Interviewer: The target is dUTP diphosphatase from Pseudomonadota, with this sequence: MELKVKKLHPEALLPRYGSEYAGCFDLHALLPETGGARLLPGDSLVVRTGLAFEIPASWSMDVFSRSGHGFKNGVRLANCVGIIDADYRGEVMVKLVNEGKAPLDILHGDRIAQAKLVPAPLVHFVEVEELGETARGEGGFGSTGVSA

The starting minibinder is: QFSRDRIRQIATQQASLRDARKYAGEEQAEQYEAMVAQILTPEEQQFMREYVFTREEIAELAKQ

Modelled complex:
Amino acid sequence: MELKVKKLHPEALLPRYGSEYAGCFDLHALLPETGGARLLPGDSLVVRTGLAFEIPASWSMDVFSRSGHGFKNGVRLANCVGIIDADYRGEVMVKLVNEGKAPLDILHGDRIAQAKLVPAPLVHFVEVEELGETARGEGGFGSTGVSA
Amino acid sequence: QFSRDRIRQIATQQASLRDARKYAGEEQAEQYEAMVAQILTPEEQQFMREYVFTREEIAELAKQ
Repeated sequence: MELKVKKLHPEALLPRYGSEYAGCFDLHALLPETGGARLLPGDSLVVRTGLAFEIPASWSMDVFSRSGHGFKNGVRLANCVGIIDADYRGEVMVKLVNEGKAPLDILHGDRIAQAKLVPAPLVHFVEVEELGETARGEGGFGSTGVSA
Repeated sequence: QFSRDRIRQIATQQASLRDARKYAGEEQAEQYEAMVAQILTPEEQQFMREYVFTREEIAELAKQ
């Protein structure tokens, strides 16, 4: 499966899968003029990737925080998950929020988010008065964990 | 008026905006600017519009 990507800046870095079993590809910061930026505790920063994508119809590109940023720094995407629709041709940008206690330096080319293509079939909603029965029924939060 | 850290952040956002306008065009630059406006105070937004950081100033700010 191919994903067409356009560089909007000569120093933009193409996405990469960081390991053999990576579930997402990495997105990198485009900060060529300053070489970096500092994200202070309690602050937000909008970081460009310098990339635009041609996402296939019936797919989305979903953008997530890096686990290292979340676990080690308290840094996350402001919108939690960015959902990029198949018809968007603009630049992918990442808004980071520092909920941690220490500054985070983000250098040009650093990994600032991760993303994946996700199937996004359009559904037709049908209102019903009743739903089919299951063993779980209306149970949740571990209600079926003893017998399956 | 602004701390050194705030000035550095404003300079970073202005540099990114200029790069977007130069390489990606006016529409992408306006989109970036609108997103940045949500994380700056009105006073900071006005400062970013009115003051032009030179390459030397940006390089000096990055030495923190």

Designer: All structures and binding effects here are computed rather than measured, so they may be mistaken.

Interviewer: How do you rate S16I/A20S as a change to the binder?

Designer: Very harmful, by prediction. In the starting design, the first helix meets the target's R48 through a backbone hydrogen bond from S16 and a contact from A20. The variant cannot be placed reliably on the target, so its contacts offer no explanation.

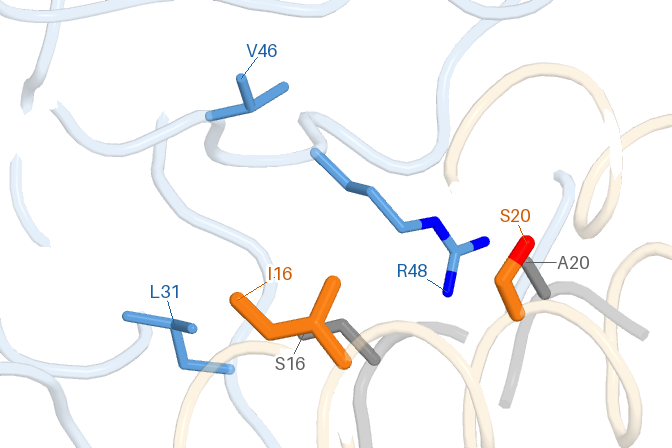
S16I/A20S near target L31, V46 and R48, with old side chains gray, new ones orange and target residues blue. These views use one predicted model apiece and draw its polar contacts as dashes; the text counts only contacts that most of the models share.

Interviewer: Which way does Q28N move binding?

Designer: Sharply upward in the predictions, and it becomes the working design. Q28, in the second helix, touches the target's G90 and hydrogen-bonds to the E91 backbone. Asparagine keeps that bond and rests against E91 instead. The shorter amide may fit this loop more snugly, though so small a shift hardly explains so large a gain.

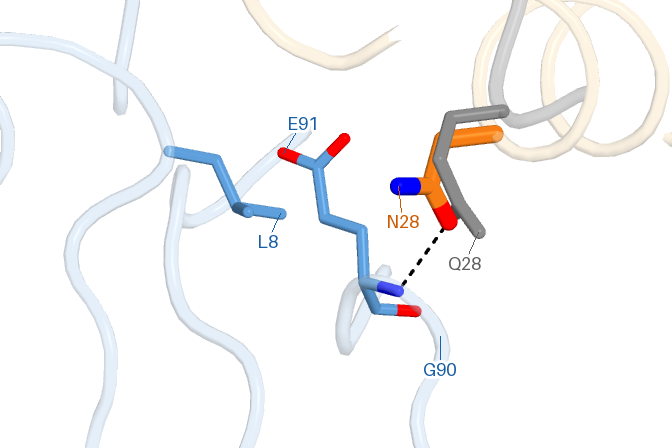
Q28N beside target L8, G90 and E91.

Interviewer: Is binding preserved with R6Y/R8K?

Designer: No, it's predicted to fall. R6 has a salt bridge to the target's D43, whereas tyrosine just leans on L40. Lysine at binder position 8 removes a like-charge approach to target R38 but finds no lasting partner. The lost bridge may outweigh the new contacts that neighbouring residues make.

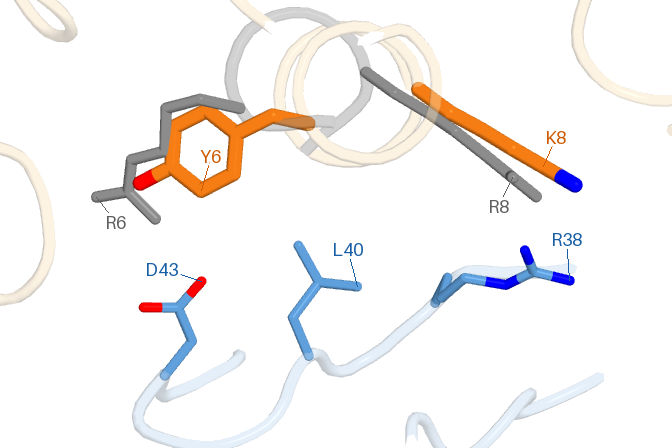
R6Y/R8K with target R38, L40 and D43.

Interviewer: Does A15Y/S16Q bind better or worse than the working design?

Designer: Neither; the two look about equal in the model, so the edits are dropped. A15 only grazes the target's E33 and T34, while tyrosine lies against both and hydrogen-bonds to E33. Q16 bonds to target R48 and the L30 backbone, and touches L31. These added contacts bring no evident gain.

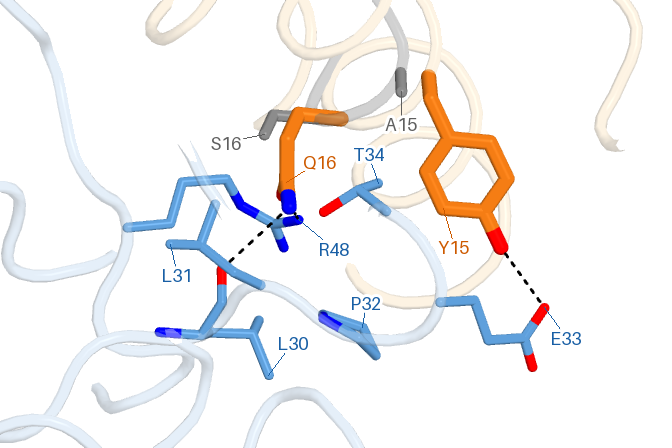
A15Y/S16Q among target L30, L31, E33, T34 and R48.

Interviewer: Is N28V/R55Y worth synthesizing for tighter binding?

Designer: No, it's expected to bind far worse. Valine still touches the target's E91, but its side chain cannot hydrogen-bond to that backbone. Y55, in the fourth helix, settles against target E33, which arginine only brushed. I suspect the missing bond, although the edits aren't separated.

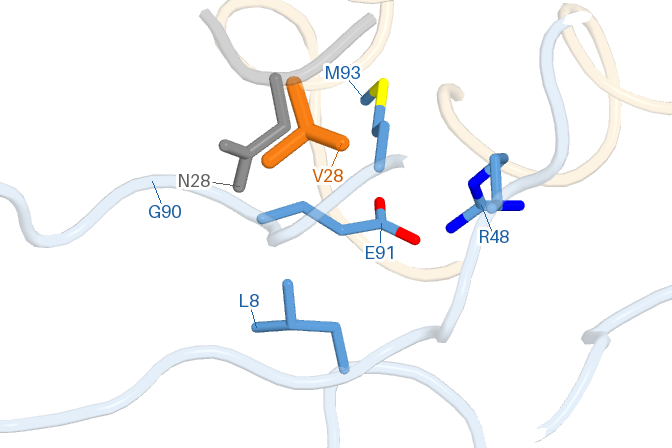
N28V near target L8, G90, E91 and M93.

Interviewer: Is R6V/Q9D a help, a hindrance or neither?

Designer: A predicted hindrance. Valine gives up the salt bridge to the target's D43, and aspartate puts a negative charge near D43 where Q9 made only glancing contact. Trading attraction for repulsion plausibly explains the decline.

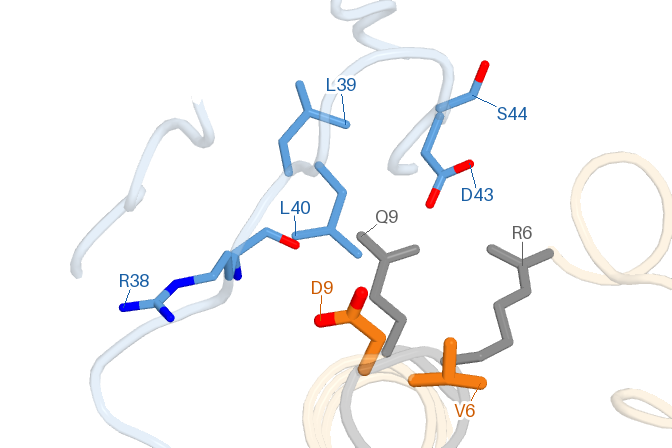
R6V/Q9D with target R38, L40, D43 and S44.

Interviewer: How do you rate R6L alone?

Designer: Harmful, most likely, going by the model. Leucine loses the bridge to the target's D43 and makes no stable contact in return. The binder's N28 also shifts its hold on target E91, but this single edit supports the idea that position 6 needs a positive charge.

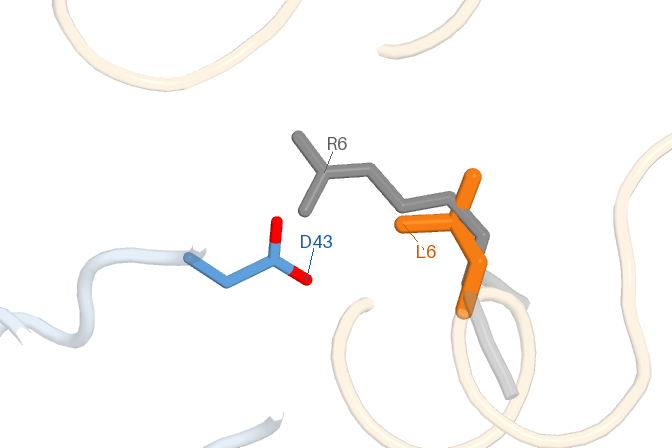
R6L opposite target D43.

Interviewer: In which direction does Q9H/Y32E take binding?

Designer: Downward, as computed. Histidine gains a hydrogen bond to the target's S44 backbone and a contact with L45. In the second helix, Y32 covers target V46, R48 and M93, and glutamate lets go of V46. A charged group is probably a poor substitute for a ring on this partly hydrophobic strand surface.

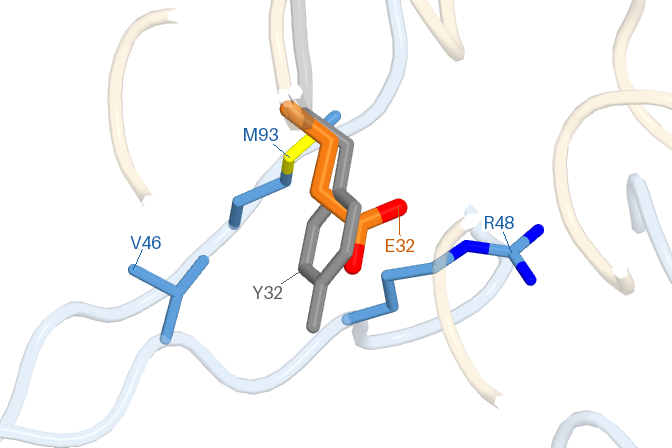
Y32E against target V46, R48 and M93.

Interviewer: Does binding hold up with R6K/Y32F?

Designer: It's preserved and improved in the prediction, so both edits join Q28N in the working design. Lysine keeps the salt bridge to the target's D43, and phenylalanine still covers V46, R48 and M93. The binder's M35 also reaches target K95. The charge and the ring survive, and the hydroxyl looks dispensable, but neither edit can take the credit alone.

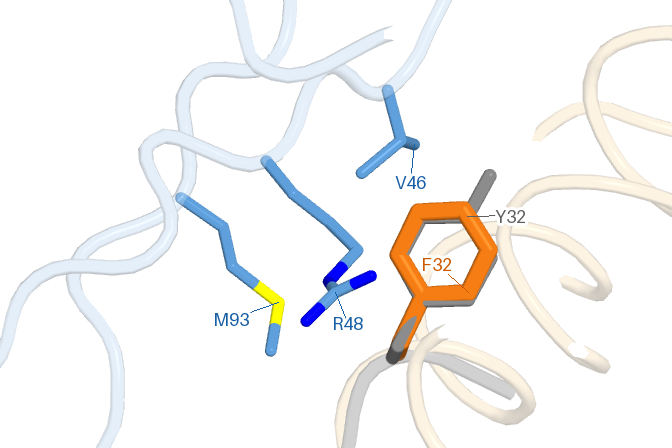
Y32F against target V46, R48 and M93.

Interviewer: Is D19Q/F32P better or worse than that?

Designer: Far worse, computationally, with no dependable bound arrangement. In the working design, D19 hydrogen-bonds to the target's H9 and forms a salt bridge with R48, which neutral glutamine cannot do. Proline removes the ring at binder position 32 and tends to break helices, so it may disrupt the fold too.

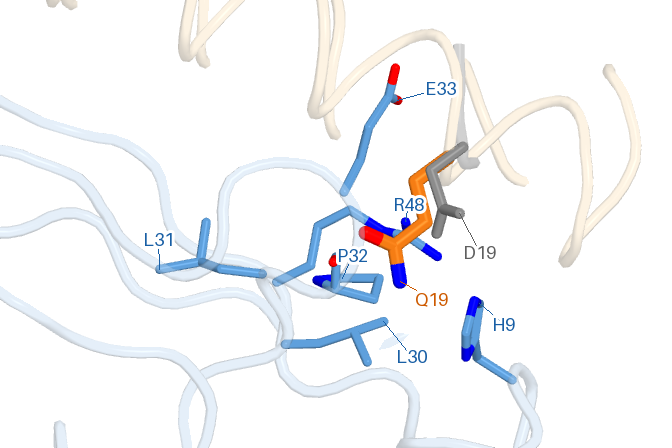
D19Q, laid onto the earlier design's pose, near target H9, E33 and R48.

Interviewer: Would Q9H/Y23F be worth making?

Designer: No, its predicted binding is much poorer. Beforehand, Q9 bonds to the target's S44 backbone and Y23 lies against H9 and P10. The variant has no trustworthy placement, so I can't tell whether the histidine or the missing hydroxyl is responsible.

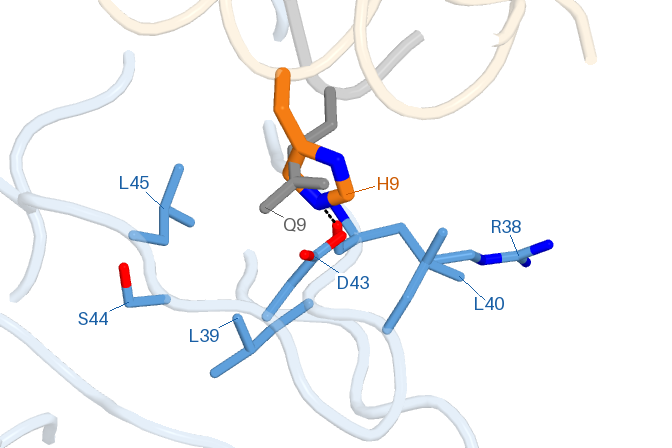
Q9H near target R38, D43, S44 and L45.

Interviewer: What is your verdict on Q9I/Y51H?

Designer: A help, the model says, and both edits enter the working design. Isoleucine exchanges the bond to the target's S44 backbone for packing against R38. The binder's R8 leaves its like-charge encounter with R38, bonding to the target's G36 backbone and touching A37, while T12 bonds to target T34. That resettling may be the benefit. Binder position 51, in a loop, has no persistent target contact either way, but an indirect contribution remains possible.

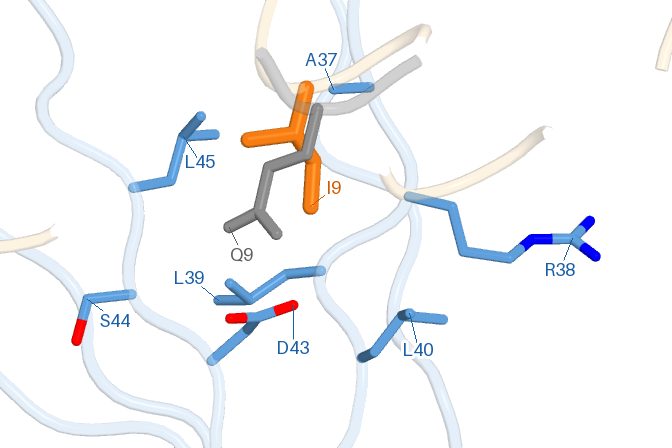
Q9I near target A37, R38, S44 and L45.

Interviewer: How would you rate F32A?

Designer: Probably harmful, on the prediction. Alanine retains the target's M93 but cannot reach V46 or R48. New contacts elsewhere, from the binder's Q13 to V46 and from R55 to target E33, don't make up for it. With only one residue changed, this is good evidence that the ring matters.

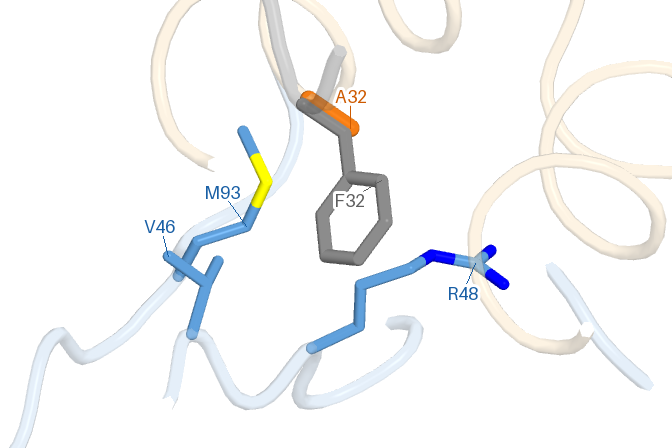
F32A with target V46, R48 and M93.

Interviewer: Which way does binding go with Y23H/N28G?

Designer: Steeply downward in the model. Histidine keeps the target's H9 but loses P10, and glycine gives up E91, merely skimming M93. The binder's A24 and Q31 also lose target L8 and Y88, respectively. This whole end of the interface seems to loosen, perhaps partly because glycine destabilizes helices.

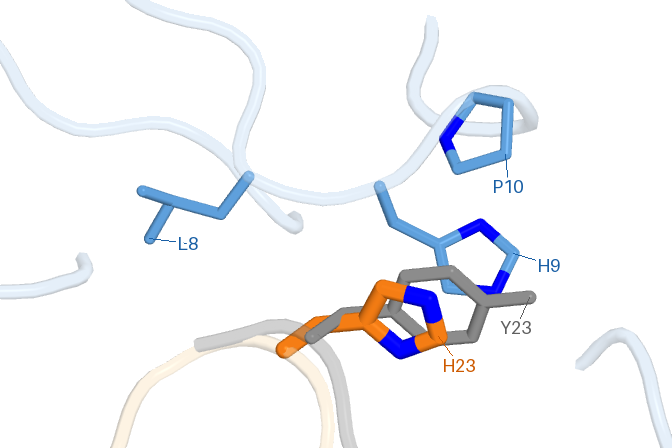
Y23H beside target L8, H9 and P10.

Interviewer: Does R8I/D19A preserve binding?

Designer: Yes, essentially, as predicted, but with no gain the working design stays. Isoleucine keeps the target's A37 and loses the bond to the G36 backbone. D19, by now modelled near the like charge of target E33, becomes an alanine with only faint contacts. Either the effects cancel or neither side chain matters much.

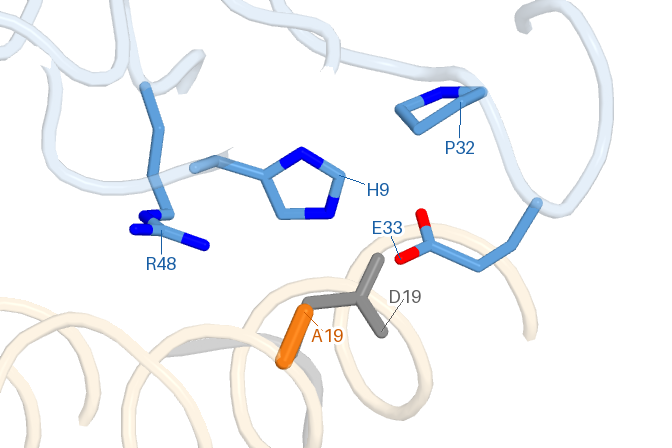
D19A near target H9, E33 and R48.

Interviewer: Is I9L/A24W better or worse than the working design?

Designer: Worse, by prediction. Leucine moves from the target's R38 to A37, L39, D43 and L45. Tryptophan loses alanine's contact with target L8, the binder's Y23 comes off H9 and P10, and N28 loses its bond to the E91 backbone. The bulky ring may be prying that end away.

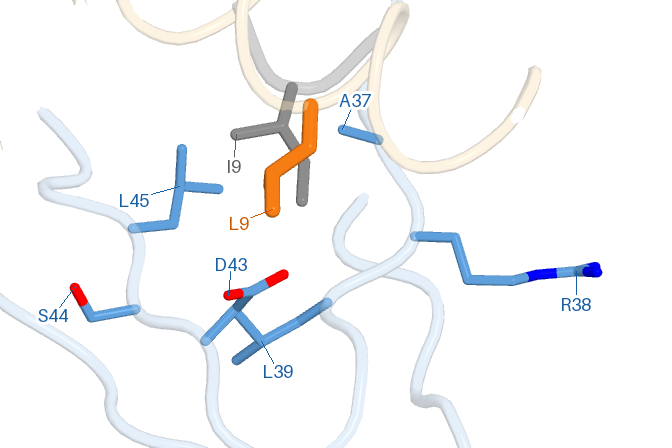
I9L among target A37, R38, L39, D43 and L45.

Interviewer: Which design comes out best overall?

Designer: The one carrying R6K/Q9I/Q28N/Y32F/Y51H, predicted to bind far better than the start, with a confidently modelled interface: QFSRDKIRIIATQQASLRDARKYAGEENAEQFEAMVAQILTPEEQQFMREHVFTREEIAELAKQ

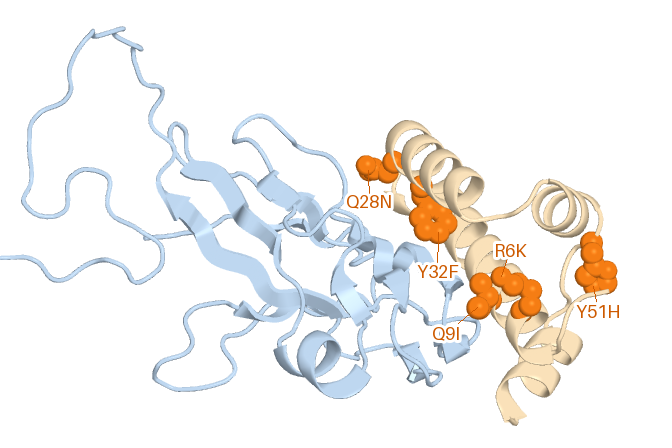
The final complex, with the target pale blue, the binder pale orange and side chains that differ from the start as orange spheres.

Interviewer: What does this target want from a binder?

Designer: The predictions favor a short amide at binder position 28, bonding to the target's E91 backbone; a positive charge at 6, facing D43; and an aromatic ring at 32, over V46, R48 and M93. Beside that ring, the binder's M35, V36 and I39 extend the hydrophobic contact, though they are never varied. More tentatively, since these change only in pairs, the predictions favor isoleucine at 9 against target R38, tyrosine at 23 on H9 and P10, and a small residue at 24 by L8.

They disfavor uncharged residues at binder position 6 and losing the ring at 32. Designs with valine or glycine at 28, aspartate or histidine at 9, or tryptophan at 24 also fare worse, always alongside another edit. Extra contacts alone, as with A15Y/S16Q, don't guarantee better predicted binding.